Mutational analysis of a nanobody designed against a DUF4878 protein

The target was a DUF4878 domain-containing protein from Bacillaceae.

Target sequence: MAILCVLAAWFVHSISKSEQEQVIDKFYKSEQEGDFGSSWNLFHSSMKDRFSKNAYVTERSHIYMGHFGVQTFDYEIGNMKKIDDWQNPGTSQKETVYQTEVKLLFKSKFGTFSILQKVYVVKEKEKWVVLWEYENR

Starting nanobody, numbered sequentially rather than by an antibody scheme: QVQLVESGGGLVQPRGSLRLSCAASGFTLSYHVTSWYRQAPGKEREMVSTIFFLPFSINYSDSVKGRFTISRDNAKNTVYLHMNSLKPEDTAVYYCNAPSHRGDPWGQGTQVTVSS

Predicted structure:
Amino acid sequence: MAILCVLAAWFVHSISKSEQEQVIDKFYKSEQEGDFGSSWNLFHSSMKDRFSKNAYVTERSHIYMGHFGVQTFDYEIGNMKKIDDWQNPGTSQKETVYQTEVKLLFKSKFGTFSILQKVYVVKEKEKWVVLWEYENR
Amino acid sequence: QVQLVESGGGLVQPRGSLRLSCAASGFTLSYHVTSWYRQAPGKEREMVSTIFFLPFSINYSDSVKGRFTISRDNAKNTVYLHMNSLKPEDTAVYYCNAPSHRGDPWGQGTQVTVSS
Repeated sequence: MAILCVLAAWFVHSISKSEQEQVIDKFYKSEQEGDFGSSWNLFHSSMKDRFSKNAYVTERSHIYMGHFGVQTFDYEIGNMKKIDDWQNPGTSQKETVYQTEVKLLFKSKFGTFSILQKVYVVKEKEKWVVLWEYENR
Repeated sequence: QVQLVESGGGLVQPRGSLRLSCAASGFTLSYHVTSWYRQAPGKEREMVSTIFFLPFSINYSDSVKGRFTISRDNAKNTVYLHMNSLKPEDTAVYYCNAPSHRGDPWGQGTQVTVSS
């Protein structure tokens, strides 16, 4: 009884930790492959409300694949940080979220450059979804 | 008609400062990736700084890190390049650029000359 409960708790804990990383990896693999529709599907609803799927796919394809001339990029997912009592801007409710930084390396026609992206993984309607920062002014 | 107009260039002494402006008309800069590039005579155009909209992120070339700051004023539909600690090797024509699916507009450039 006690041994099986400990093993079950350990297994659930292991699965829970990997779910957040899995969704980030799925998101960035889709971006890496130029499948911006699949990555868009993983966004938090606030992102989807601000940026339609068609607009997101069209603009990202043009900017990265056209203007910068990149077919792909390398990425590295940083350490995941758990944030308790994160304030959802829309509701005054607090929730637990996960934050990481993802480093991307681009070989563009204007030279090689890297950027560091802050990424939140937020639970929405029983799914872990991706939330990016954007300037909303 | 989508347009970008650079301004703020001029002659400045070493260690001086300038603020370049890139004003947009016909579209909204806050929803675009906006870059500053520069080109000295006889050289290729090089990236100086880029402000990314989605996700929000800022990149600087190694040659300008710590001396230049890119910023955006959405109310004025304008991107700035604050240049400090200027050196003679910063002498160039500076261009802003904001690509989108509707076009890849470039401004006509503004000359920055740092006296030696």

All structures and effects on binding reported here came from computation, not experiment.

Round 1. Binder Leu54, a CDR2 residue nestled against target Phe51, Tyr56 and Trp132, was mutated to Ala. Predicted affinity fell sharply, and the starting design remained the parent sequence. Ala54 kept a backbone hydrogen bond to target Arg60 but reached only Phe51 of the three rings, suggesting that a methyl group left this aromatic pocket underfilled.

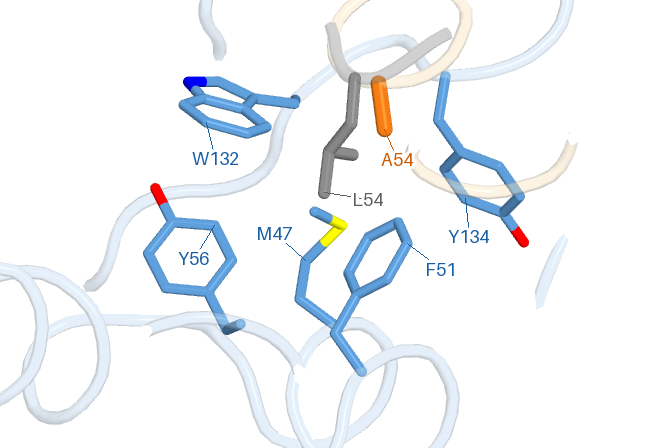
Leu54 to Ala, with the old side chain in gray, the new one in orange and target residues, including Phe51, Tyr56 and Trp132, in blue. These views use one predicted model apiece and draw its polar contacts as dashes; a bond that most other predictions lack is treated as absent in the text.

Round 2. The mutations were Val33 to Leu, Phe56 to Tyr and Pro99 to Phe. Val33 (CDR1) had touched target Ile63 and Phe68, Phe56 (CDR2) had paired backbones with Glu133, and Pro99 (CDR3) had rested on His67. The variant ranked lower and was dropped. Binder Tyr56 added contacts with target Tyr134 and Glu135, Leu33 traded Ile63 for His67, and Phe99 met Glu59, His62 and Ile63. Binder Asn59 and His101 each lost a hydrogen bond, so the added bulk may have shifted the fit.

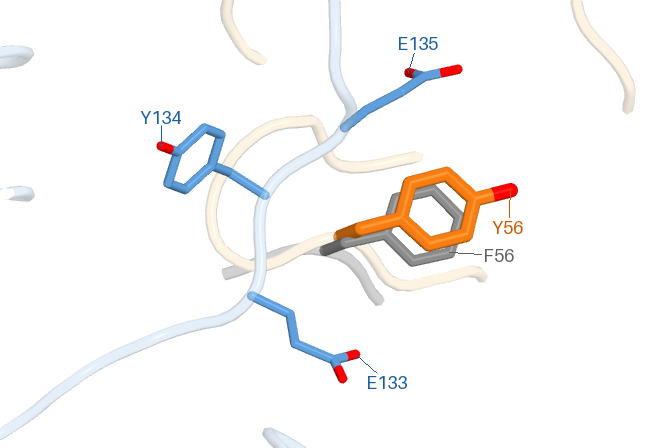
Phe56 to Tyr beside target Glu133, Tyr134 and Glu135.

Round 3. Phe53 to Leu and Ser57 to Ala in CDR2 were combined with Asp104 to Trp in CDR3. Phe53 had leaned on target Phe51, while Ser57 and Asp104 had hydrogen-bonded to the Leu116 backbone and His67, respectively. The set was predicted to weaken binding and was not kept. Leu53 and Ala57 only grazed the target, and Trp104 found no lasting partner. Gains elsewhere apparently did not offset the lost packing and hydrogen bonds.

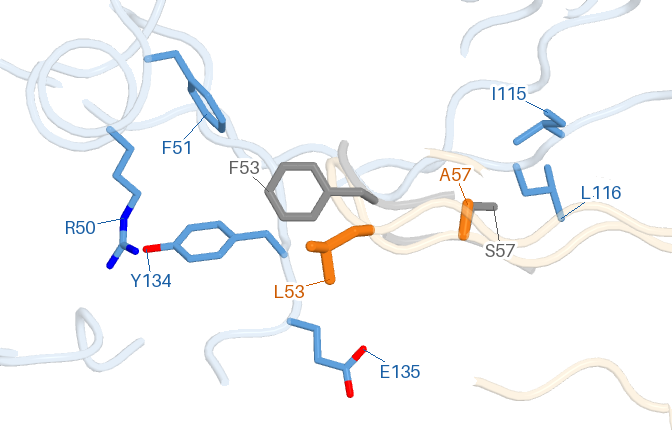
Phe53 to Leu and Ser57 to Ala, with target Phe51, Ile115, Leu116 and Tyr134.

Round 4. Pro55 to Thr, Ser57 to Phe and Gly103 to Asp were introduced together. Pro55 (CDR2) had sat against target Gln117 and Trp132, Ser57 had bonded to the Leu116 backbone, and Gly103 (CDR3) had brushed His62. The variant ranked far lower and was discarded. It could not be placed reliably on the target, so no contacts were available to explain the decline.

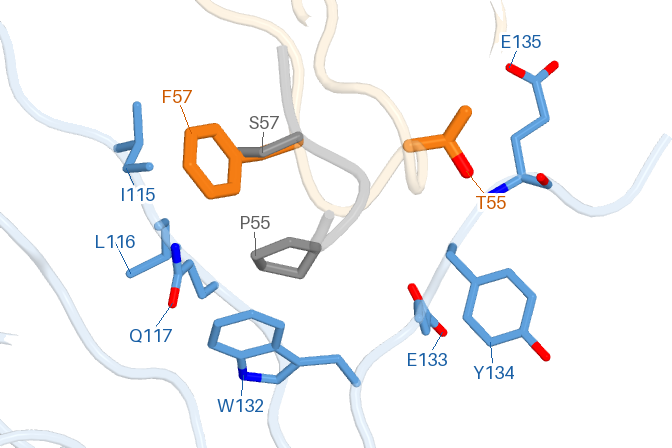
Pro55 to Thr and Ser57 to Phe, overlaid on the parent's pose near target Leu116, Gln117 and Trp132.

Round 5. Binder Phe52, which lay in CDR2 against target Tyr64, Phe113 and Ile115, was mutated to Pro. The product was expected to be a much weaker binder, and Phe52 was retained. No dependable binding orientation emerged. Proline removed a broad hydrophobic ring and restricted the backbone, either of which could have unseated the loop.

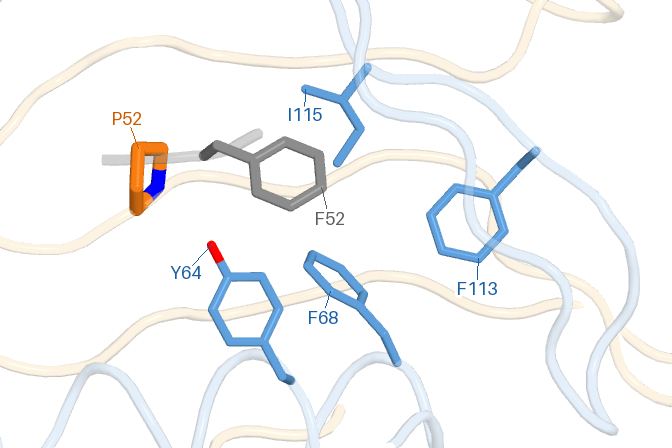
Phe52 to Pro, with target Tyr64, Phe68, Phe113 and Ile115.

Round 6. This round combined Leu54 to Glu, Pro55 to Ile and Ser100 to Ile. Leu54 and Pro55 had both contacted target Trp132 and its neighbors, and the Ser100 backbone (CDR3) had hydrogen-bonded to His62. Predicted affinity fell steeply, leaving the parent sequence unchanged. The modelled complex was uncertain. Burying a carboxylate among aromatic rings would plausibly be costly, but that mutation was not tested alone.

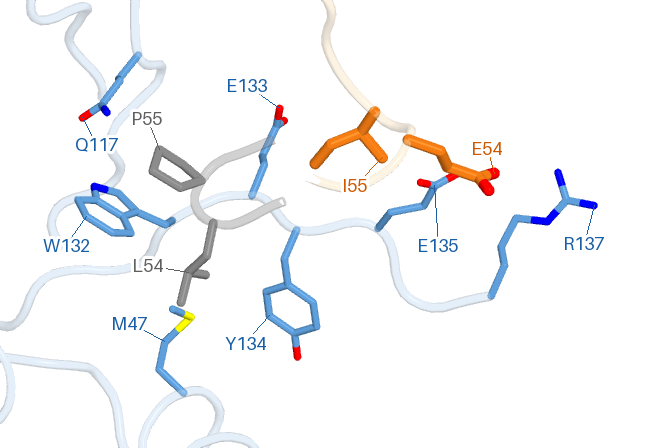
Leu54 to Glu and Pro55 to Ile, overlaid on the parent's pose near target Gln117, Trp132 and Tyr134.

Round 7. Pro55 to Ser, Ser57 to Asn and Ser100 to Thr altered residues that had engaged, in turn, target Gln117 and Trp132, the Leu116 backbone, and His62. This design ranked far below the parent sequence and was set aside. Its position on the target was unresolved. Losing proline may have loosened CDR2, although the three effects could not be separated.

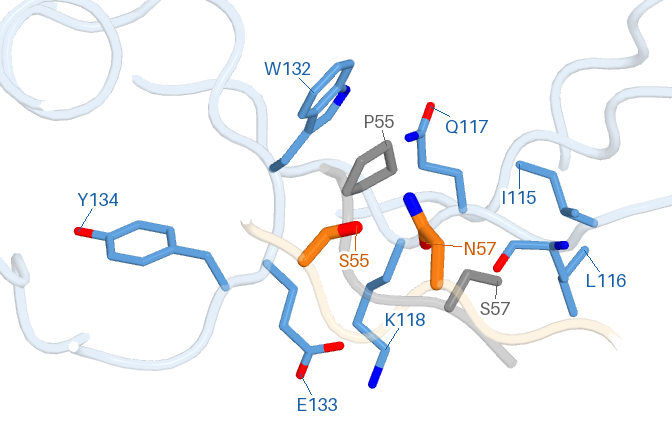
Pro55 to Ser and Ser57 to Asn, with target Leu116, Gln117 and Trp132.

Round 8. Leu54 to Gln changed the binder residue lodged among target Phe51, Tyr56 and Trp132. The mutation was predicted to weaken binding, though less than alanine had, and was not adopted. Gln54 kept only the Phe51 contact and the backbone bond to Arg60, while binder Phe53 came away from Phe51. A polar amide was probably a poor match for these rings.

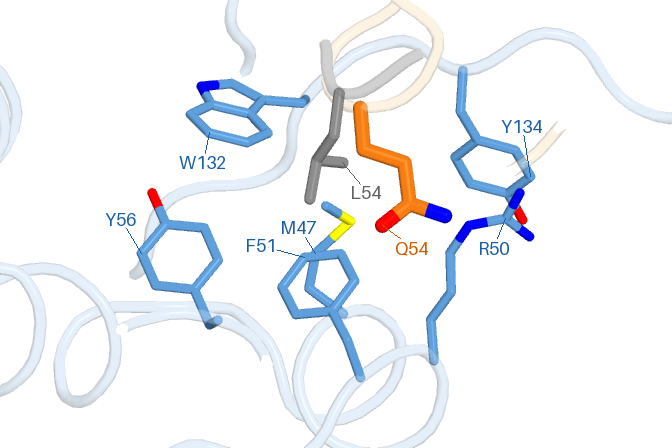
Leu54 to Gln, with target Phe51, Tyr56, Trp132 and Tyr134.

Round 9. Binder Pro99, which rested on target His67, was mutated to Ala. Predicted affinity rose, and this variant became the parent sequence. Ala99 still touched His67, and hydrogen bonds appeared from binder Asp104 to target His62, from binder Asn74 to target Glu135, and between the backbones of binder Met47 and target Phe110. A small, less constrained residue may have let the nanobody settle more closely.

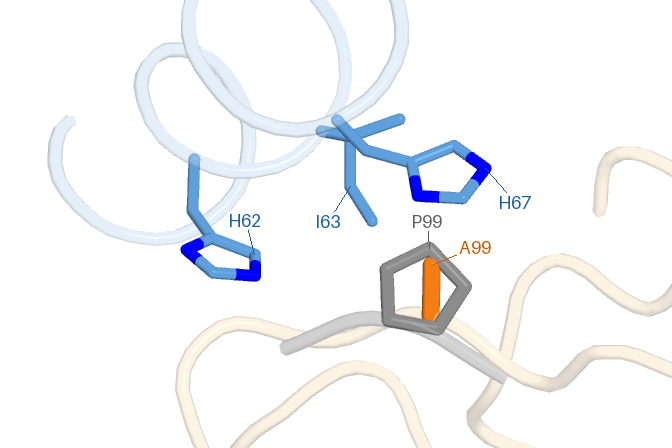
Pro99 to Ala beside target His62, Ile63 and His67.

Round 10. The new parent sequence received Leu54 to Met, His101 to Tyr and Asp104 to Leu. Leu54 had contacted target Phe51, Tyr56, Trp132 and now Tyr134; in CDR3, His101 had hydrogen-bonded to target Glu59, and Asp104 to His62 and His67. The combination ranked far lower and was dropped. Met54 reached target Met47 but lost both tyrosines, Tyr101 touched only Thr58, and Leu104 made no stable contact. Poorer pocket packing and lost CDR3 hydrogen bonds could both have contributed.

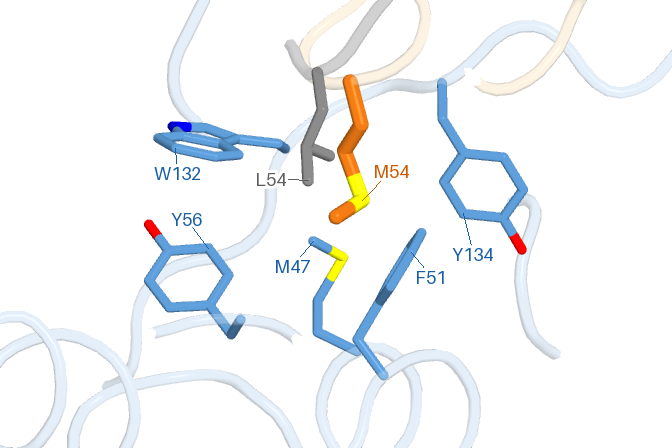
Leu54 to Met, with target Met47, Phe51, Tyr56, Trp132 and Tyr134.

Round 11. Leu54 to Ala was tested in the Ala99 background, where the leucine touched four target rings. Binding was predicted to weaken greatly, and the leucine stayed. Ala54 held on to target Phe51 and Trp132 but not Tyr56 or Tyr134, again consistent with an underfilled pocket.

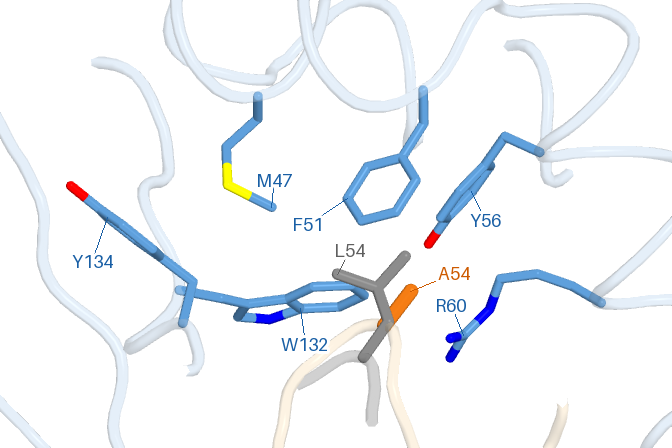
Leu54 to Ala, with target Phe51, Tyr56, Arg60, Trp132 and Tyr134.

Round 12. Leu54 to Phe placed a ring where the binder's leucine had met the same four aromatic residues. The variant was expected to be a much weaker binder and was not kept. Phe54 preserved all of those contacts and added target Phe43 and Met47, so its contacts did not explain the result. The rigid ring may have crowded the pocket; touching more residues need not mean fitting better.

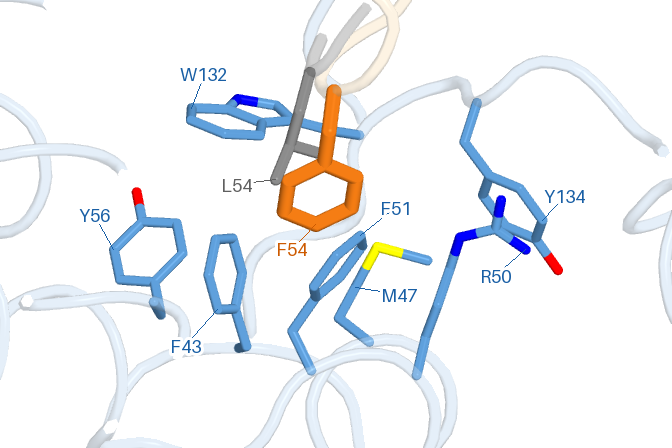
Leu54 to Phe among target Phe43, Met47, Phe51, Tyr56, Trp132 and Tyr134.

Round 13. Binder Pro55, seated against target Gln117 and Trp132, was mutated to Glu. Predicted affinity fell, and the proline was retained. Glu55 kept both neighbors, hydrogen-bonded to Gln117 and formed a salt bridge with target Arg60. However, the binder's framework lost hydrogen bonds to target His67 and Phe110, suggesting that proline's shaping of the loop mattered more than the new polar contacts.

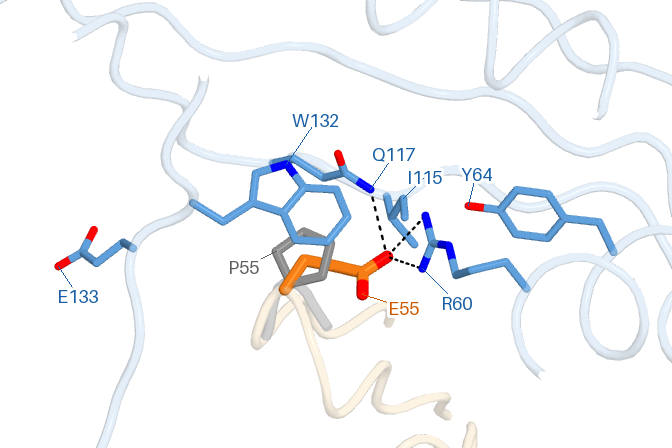
Pro55 to Glu, with target Arg60, Gln117 and Trp132.

Round 14. CDR2 received Leu54 to Gln, Pro55 to Val and Asn59 to Ser. Leu54 had filled the aromatic pocket, Pro55 had adjoined it, and Asn59 had touched target Phe113 and bonded to the Ser114 backbone. The design ranked lower and was discarded. Ser59 kept that bond, but Gln54 paired backbones with target Glu135, Val55 moved to Phe51 and Tyr134, and neither reached Trp132. The loop appeared to have slid into a less favorable position.

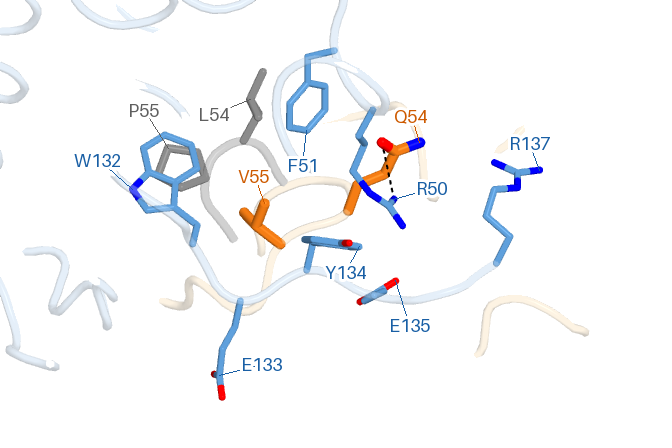
Leu54 to Gln and Pro55 to Val near target Phe51, Tyr134 and Glu135, with the parent overlaid on the new pose.

Round 15. Leu54 to Met, Pro55 to Ala and His101 to Leu replaced the pocket leucine, its neighbor on target Gln117 and Trp132, and a hydrogen-bond partner of target Glu59. Predicted affinity fell markedly, so the parent sequence stood. Ala55 kept the proline's contacts, but Met54 lost Tyr134 and the backbone bond to Arg60, and Leu101 lay against Thr58, Glu59 and His62 without hydrogen bonding. These losses may have acted together.

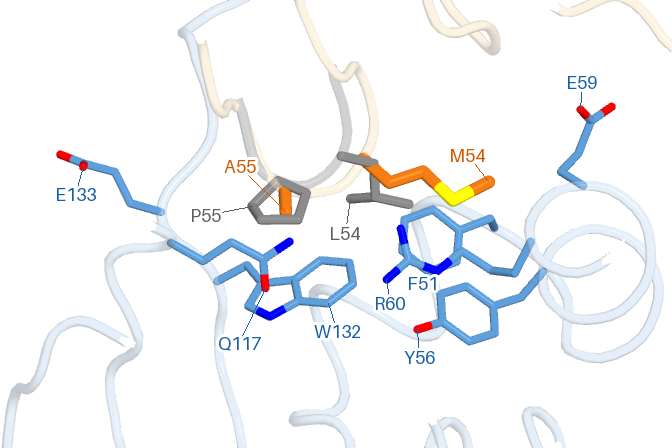
Leu54 to Met and Pro55 to Ala, with target Phe51, Tyr56, Arg60, Gln117 and Trp132.

Round 16. The mutations were His32 to Gln, Phe53 to Arg and Gly103 to Ser. His32 (CDR1) had lacked a consistent partner, Phe53 had only skimmed target Phe51, Glu59, Tyr134 and Glu135, and Gly103 had brushed His62. The set was predicted to strengthen binding and was carried forward. Arg53 formed a salt bridge with target Glu59, despite lying near the like-charged target Arg50, while Gln32 and Ser103 added no contacts. The salt bridge was a plausible contributor, but no variant isolated it.

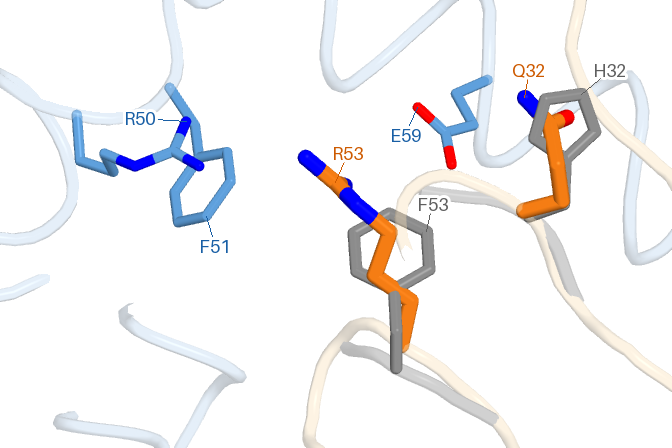
Phe53 to Arg and His32 to Gln, with target Arg50, Phe51 and Glu59.

The best design, from round 16, carried His32 to Gln, Phe53 to Arg, Pro99 to Ala and Gly103 to Ser. It ranked far higher than the starting nanobody, and its interface was modelled with confidence.

Final sequence: QVQLVESGGGLVQPRGSLRLSCAASGFTLSYQVTSWYRQAPGKEREMVSTIFRLPFSINYSDSVKGRFTISRDNAKNTVYLHMNSLKPEDTAVYYCNAASHRSDPWGQGTQVTVSS

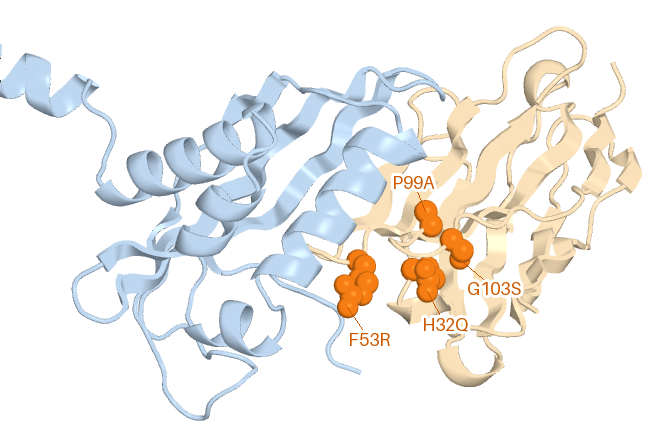
The final complex, with the target in pale blue, the binder in pale orange and the mutated side chains as orange spheres.

Overall, the predictions favored a binder anchored by a hydrophobic CDR2: Phe52 against target Phe68 and Ile115, Pro55 against Gln117 and Trp132, and Leu54 in the pocket of Phe51, Tyr56, Trp132 and Tyr134. That pocket preferred leucine's medium, branched, nonpolar side chain to the smaller, polar and aromatic alternatives tested alone. Along the target helix bearing Glu59, His62 and His67, they favored a small Ala99 and, on evidence from combined mutations only, a positive Arg53 with polar His101 and Asp104. They disfavored replacing Leu54 or Pro55, placing proline at position 52, and combinations that exchanged CDR3 hydrogen bonds for hydrophobic bulk.